# Mutating a nanobody against an acyl carrier protein

The target is an acyl carrier protein from Streptosporangiaceae, possibly one domain of a larger chain. Its site spans helices and loops, mixing hydrophobic side chains with polar and acidic ones.

Target sequence: MSSEARADQDVRARIRSIILQVAPNPEGVRASETRLIEDLGYHSLALLELGFTMEDEFDLPPLDQAQVQHITTVEEVEDLVLDLLRASAEG

Starting nanobody: EVQLVESGGGLVQPGGSLRLSCAASGFTPGDYADAWFRQAPGKEREGVSGINPEDGSTYYADSVKGRFTISSDNAKNTVYLQMNSLRPEDTAVYYCARLVITELPSGGYKIDAYWGKGTLVTVSS

Computed backbone of the complex, before any changes:
Amino acid sequence: MSSEARADQDVRARIRSIILQVAPNPEGVRASETRLIEDLGYHSLALLELGFTMEDEFDLPPLDQAQVQHITTVEEVEDLVLDLLRASAEG
Amino acid sequence: EVQLVESGGGLVQPGGSLRLSCAASGFTPGDYADAWFRQAPGKEREGVSGINPEDGSTYYADSVKGRFTISSDNAKNTVYLQMNSLRPEDTAVYYCARLVITELPSGGYKIDAYWGKGTLVTVSS
Repeated sequence: MSSEARADQDVRARIRSIILQVAPNPEGVRASETRLIEDLGYHSLALLELGFTMEDEFDLPPLDQAQVQHITTVEEVEDLVLDLLRASAEG
Repeated sequence: EVQLVESGGGLVQPGGSLRLSCAASGFTPGDYADAWFRQAPGKEREGVSGINPEDGSTYYADSVKGRFTISSDNAKNTVYLQMNSLRPEDTAVYYCARLVITELPSGGYKIDAYWGKGTLVTVSS
């Protein structure tokens, strides 16, 4: 495994840890794709708290409607955060 | 048409208090939470506080805990931010936001965020 792939997996593990820490029902995690609302019980306030926590933890710019509108799974949150981190490093 | 309208901003001395209001209109009932964000000049927007109006659950950023209180009046569809012990670093434009979860006919969900235009708070001698 390359150093870059390992670094990405470490970031994903950190993101997953935060998602479960904020989750109303962390026991709903699945071996397959875990959904924020249906599986982990996220409601609107929990989603706001997750957003605040991610922005603070990773120094992200404010997320807009288009970036978050269709996010439904843990992996999609991971992908979004990794994309934003890569965009900051490149630009 | 959905709207969030902030009011109550102004100039206040350090140690003073100010109460912000956010009136919501045009929204249908459903799963939502309201929040306050702020943006100081030259800085990124940051979260301040959030509330679930149905059960009164709240969230506060560490920088405002113990000084700021979020509350809601469901009959007026209005959320408030009581700001006490204000400091110069609290100077910012304060924005009201509402995050709405909508169940889709297919059985999934959609997340929408709505923003007001902001109200300026200046904490200065």

All structures and effects on binding described here come from computational prediction, not from experiments. Residues are numbered sequentially along each chain, without an antibody numbering scheme.

Initially, the binder's CDR1 loop meets target S44, L45 and L48, CDR2 covers target L45, E49 and F52, and CDR3 reaches from target I37 to Q69. Every mutation is made in the binder, on the best design so far, called the incumbent.

1. What do D31E, Y109V and D112L do together? They give a predicted loss. In the incumbent, D31 hydrogen-bonds to target S44, Y109 rests on target I37 and E38, and D112 bonds to target Q65 and Q69. The mutant cannot be placed reliably, so the cause stays open.

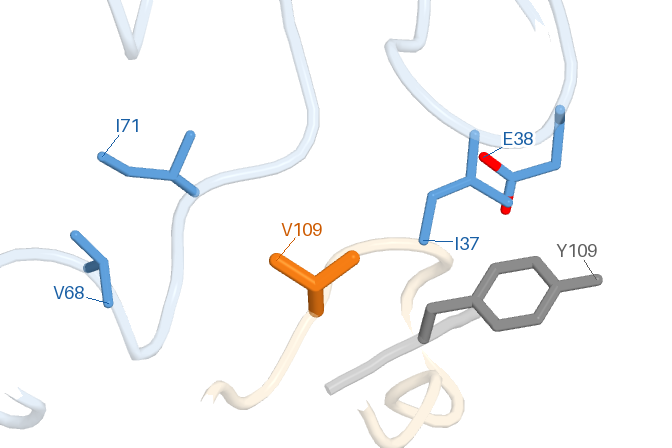
Y109V is shown near target I37, E38, V68 and I71, with the old side chain gray, the new one orange and target residues blue. Only one of the repeated predictions is pictured each time, with dashes for its possible hydrogen bonds; the discussion ignores those that don't recur across predictions.

2. How does a mutant with I101V, D112E and A113L fare? It scores above the incumbent and replaces it. Isoleucine 101 touches target I37, H43, S44 and L47, whereas valine keeps only S44. E112 trades hydrogen bonds to target Q65 and Q69 for packing against Q65, and L113 retains the backbone bond to that residue. These mostly thinner contacts do not explain the gain.

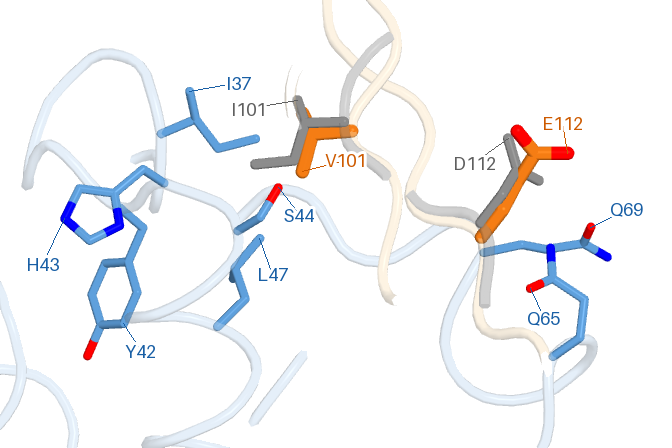
I101V and D112E are shown with target I37, H43, S44, L47, Q65 and Q69.

3. Are Y32F, Y109L and I111L expected to help or hurt? They are expected to hurt badly, and no dependable pose emerges. The incumbent's Y32 backbone bonds to target S44, Y109 covers target I37 and E38, and I111 lies against target L47. Exact shape may matter here, though no single mutation can be blamed.

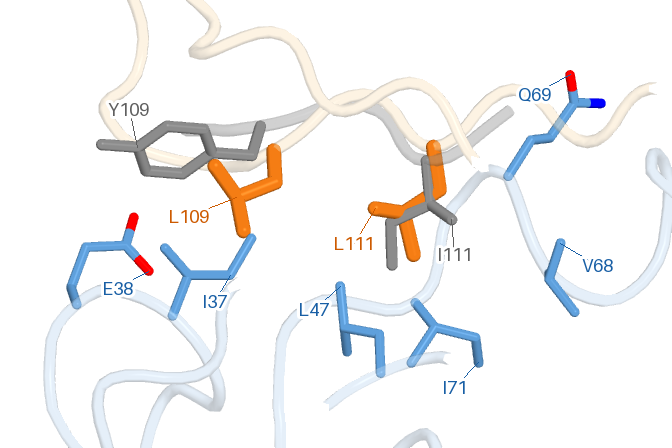
I111L and Y109L are laid onto the incumbent's pose near target I37, E38, L47 and V68.

4. What follows from G50T, L99M and V101S? A large predicted loss follows, with the binder's placement uncertain. In the incumbent, G50 grazes target L45, L99 sits against target S44, L47 and L48, and V101 meets target S44. Crowding at position 50 or poorer hydrophobic packing by CDR3 could be responsible.

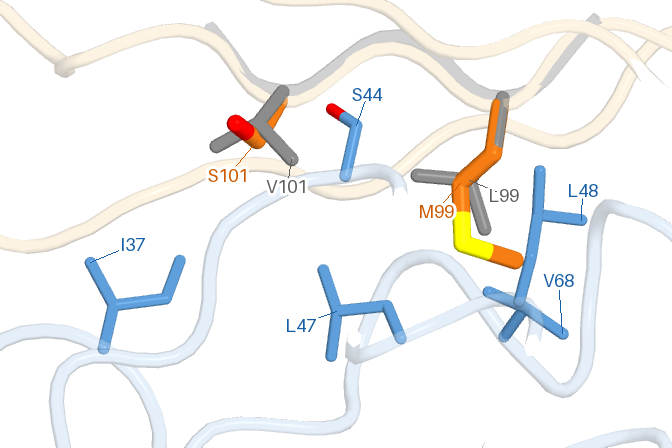
L99M and V101S appear beside target I37, S44, L47 and L48.

5. Where do V101E, G108F and L113A leave the design? It scores far below the incumbent and lacks a reliable pose. Beforehand, V101 touches target S44, G108 skims target E38, and the L113 backbone bonds to target Q65. A charge near hydrophobic residues or a ring replacing a flexible glycine might each be costly.

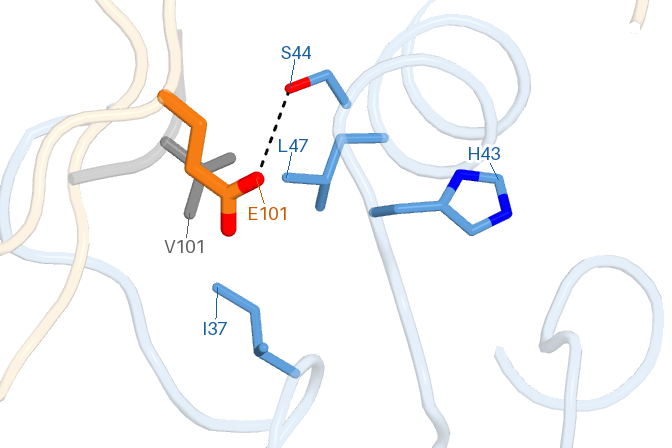
V101E is drawn with target I37, H43, S44 and L47.

6. What is the effect of N52D, Y59M and V101I? The mutant outperforms the incumbent in silico, and all three mutations carry forward. M59 keeps tyrosine's contacts with target E49 and F52 and adds L45 and L48. The restored I101 regains target I37, H43 and L47, while D52 touches target L45 as asparagine does. Fuller hydrophobic coverage, from flexible methionine and the longer isoleucine, is a plausible reason.

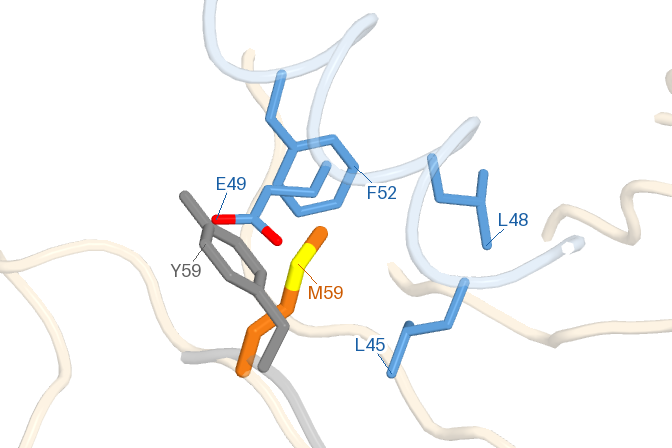
Y59M is shown with target L45, L48, E49 and F52.

7. How do A35I, D52N and S57N compare with the incumbent? They score far below it. Position 35 still meets target L48 and F52, position 52 still touches target L45, and position 57 still only brushes it. The unchanged partners offer no explanation, although branched isoleucine may be too bulky for alanine's space.

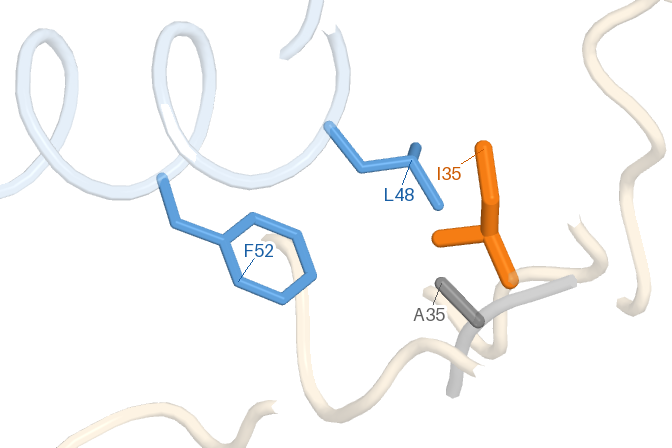
A35I appears beside target L48 and F52.

8. What happens with I101Q and Y109S? The pair is expected to hurt. Q101 keeps target I37 and L47 but loses H43 and S44, and S109 keeps target I37 but loses E38. Both replacements are polar, and probably cover the hydrophobic surface around target I37 less well.

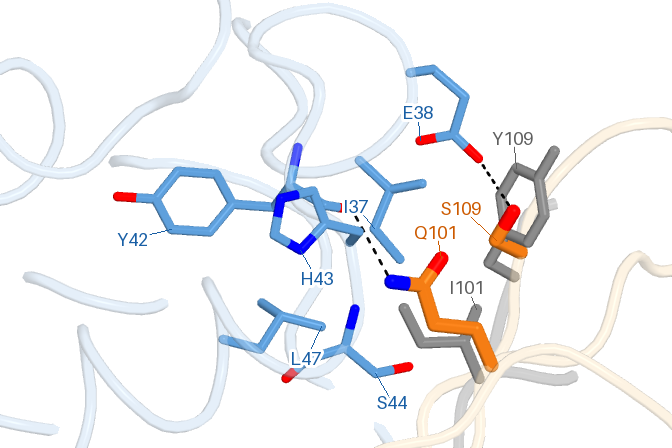
I101Q and Y109S are drawn with target I37, E38, H43, S44 and L47.

9. What do A33S and E112S bring? They bring a predicted gain, making this mutant the incumbent. S33 preserves alanine's packing against target S44 and L45, and adds hydrogen bonds to S44 and the L45 backbone. Position 112 hardly reaches target Q65 either way. A small hydroxyl group satisfying polar partners is the likelier cause, though the mutations are not tested separately.

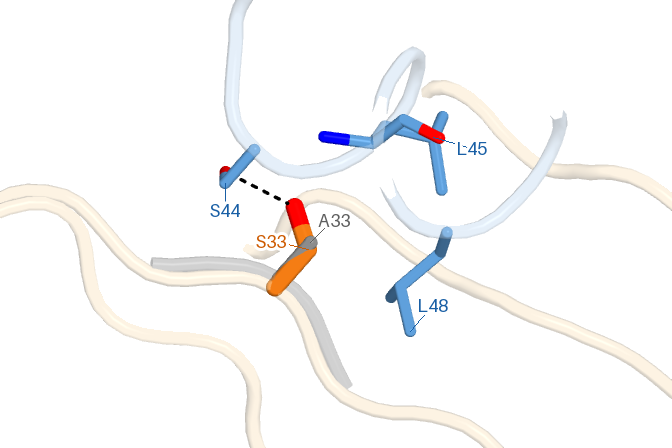
A33S is shown beside target S44, L45 and L48.

10. How does the design respond to G50F, D52F and I101Y? It underperforms severely in silico, with no trustworthy pose. The incumbent's G50 and D52 lie by target L45, and I101 fits against target I37, H43, S44 and L47. Three aromatic rings may need more room than these places offer.

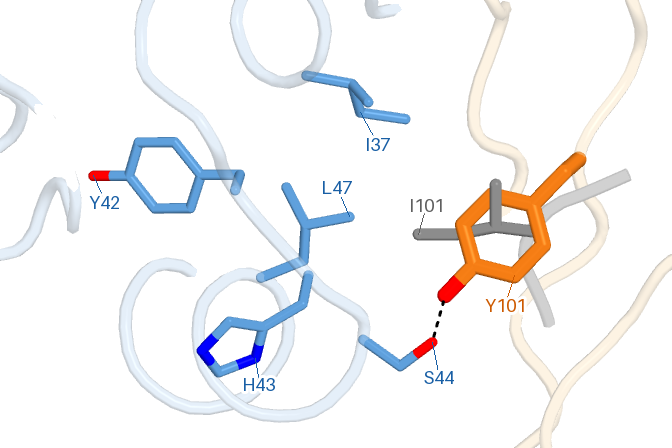
I101Y appears with target I37, Y42, H43, S44 and L47.

11. Do Y32S, S112D and L113W score above or below the incumbent? They score below it. S32 keeps the backbone bond to target S44, D112 gains a hydrogen bond to target Q65, and W113 reaches target L48. However, binder A35 loses target F52, hinting that the added contacts come with a shifted fit.

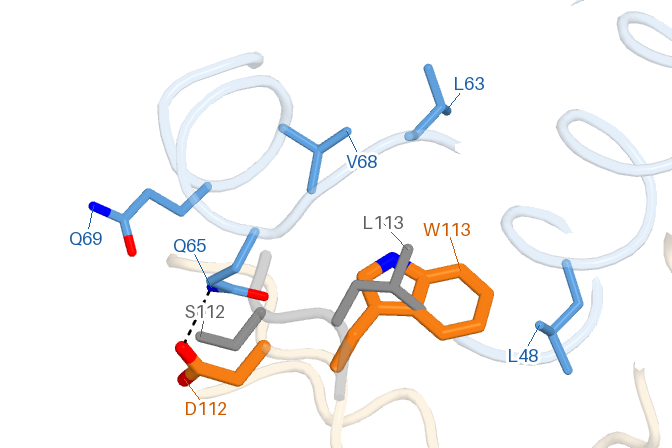
L113W and S112D are shown with target L48, L63, Q65, V68 and Q69.

12. What comes of S33A, I101V and S112D? The result is a predicted loss. A33 lacks serine's hydrogen bonds to target S44 and L45, V101 gives up target H43 and L47, and D112 only skims target Q65 and Q69. A new backbone bond from binder D31 to target S44 apparently fails to compensate.

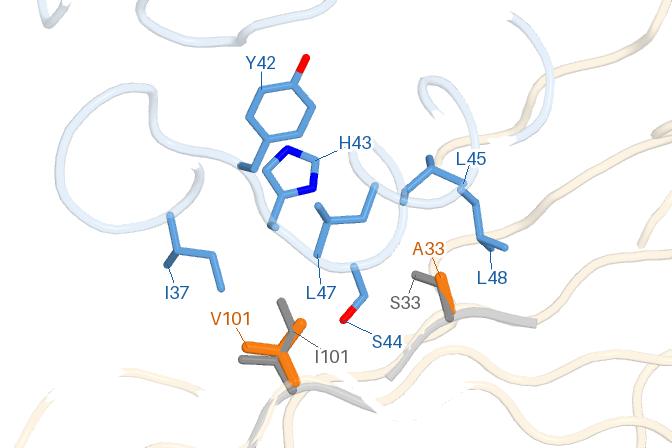
I101V and S33A are drawn near target I37, H43, S44, L45 and L47.

13. How do S33F and G108A fare? They are expected to hurt greatly, and the pose becomes uncertain. Phenylalanine removes the hydroxyl that bonds to target S44 and L45, and may crowd them. G108 scarcely contacts target E38, but its flexibility could also matter.

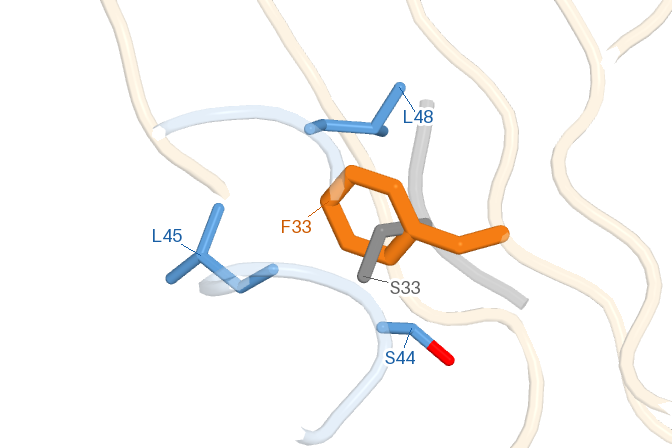
S33F is shown with target S44, L45 and L48.

14. What is predicted for S33K, G50L and L113F? The loss is large, and no pose is convincing. Lysine replaces the serine bonded to target S44 and L45, leucine adds bulk near target L45 and F52, and phenylalanine enlarges a residue whose backbone bonds to target Q65. Overfilling the interface is a reasonable guess.

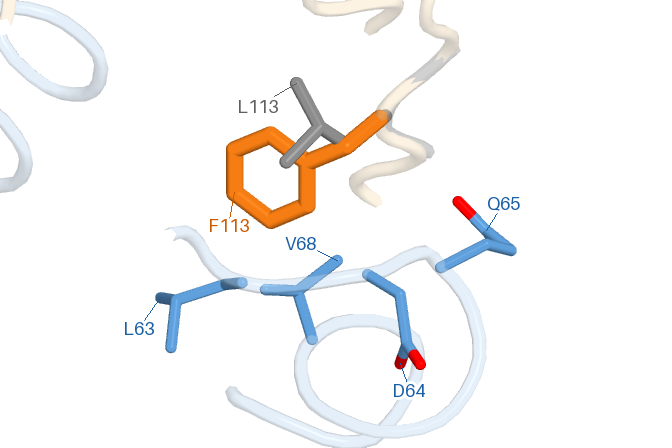
L113F is laid onto the incumbent's pose beside target L63, D64, Q65 and V68.

15. Where does a mutant with S33A, M59Y and S112N stand? It underperforms in silico. N112 gains a hydrogen bond to target Q65, but binder positions 32 and 33 lose theirs to target S44, and 33 also loses its bond to target L45. Y59 misses target L45 and L48. Those losses seem to outweigh the new bond.

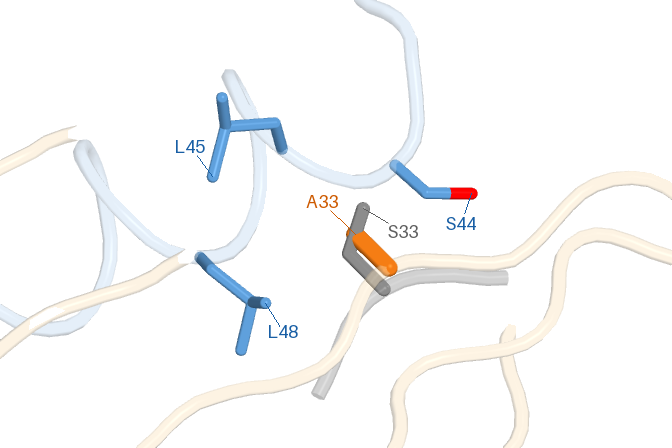
S33A appears beside target S44, L45 and L48.

16. What do D34L, S112T and L113F yield? They yield a predicted loss. Position 34 remains marginal to target L48, T112 settles against target Q65, and F113 adds target L48 and V68. As in mutant 11, an aromatic residue at 113 accompanies binder A35 parting from target F52, which may offset the gains.

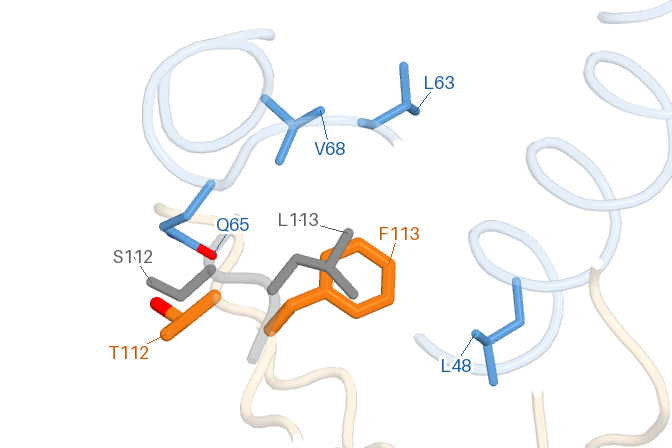
L113F and S112T are drawn with target L48, L63, Q65 and V68.

17. How does the combination of D31E, D34E and L113W score? It falls far below the incumbent. E31 meets target H43 and bonds to the target S44 backbone instead of its side chain. E34 still only grazes target L48, while W113 adds target L48 and V68. These richer contacts leave the drop unexplained.

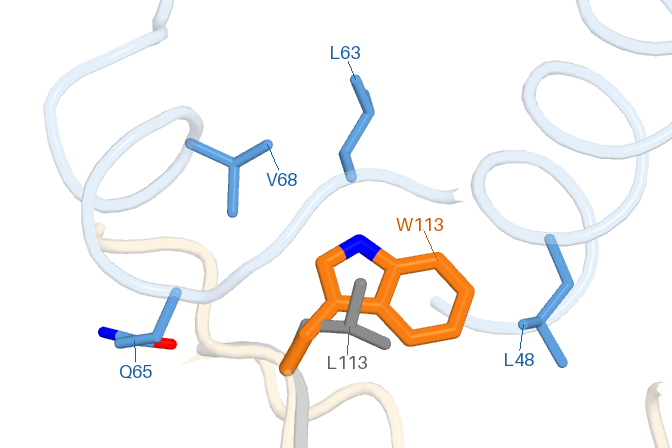
L113W is shown near target L48, L63, Q65 and V68.

The best design overall is mutant 9, which scores far above the start and has a confidently predicted interface. It carries A33S, N52D, Y59M, D112S and A113L.

Final sequence: EVQLVESGGGLVQPGGSLRLSCAASGFTPGDYSDAWFRQAPGKEREGVSGIDPEDGSTMYADSVKGRFTISSDNAKNTVYLQMNSLRPEDTAVYYCARLVITELPSGGYKISLYWGKGTLVTVSS

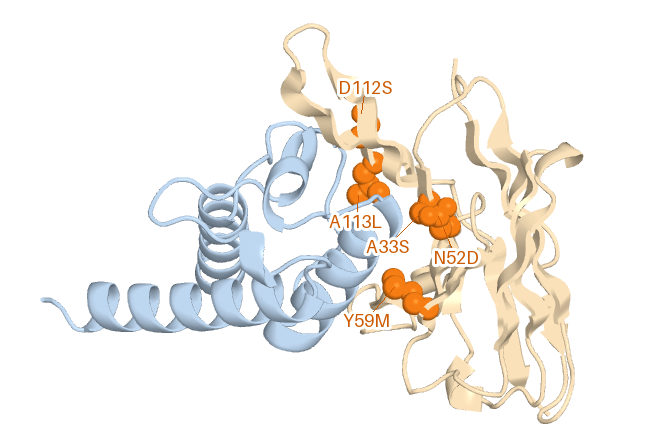
The final complex shows the target in pale blue and the binder in pale orange, with side chains that differ from the start as orange spheres.

What does this target want from a binder? The predictions favor hydrogen bonds around target S44, supplied by binder D31, the Y32 backbone and a small serine at 33. Around them they favor well-fitted hydrophobic side chains: A35 and M59 against target L48 and F52, L99, I101 and I111 around target L47, and I101 and Y109 over target I37. Leucine suits binder position 113, whose backbone bonds to target Q65, whereas a side-chain hydrogen bond from 112 appears dispensable.

The predictions disfavor mutants with bulk at binder positions 33, 35, 50 or 108, polar or aromatic residues at 101, smaller residues at 109, or aromatic rings at 113. Because every mutant combines mutations, these preferences are inferences, but together they favor a close fit over simply adding contacts.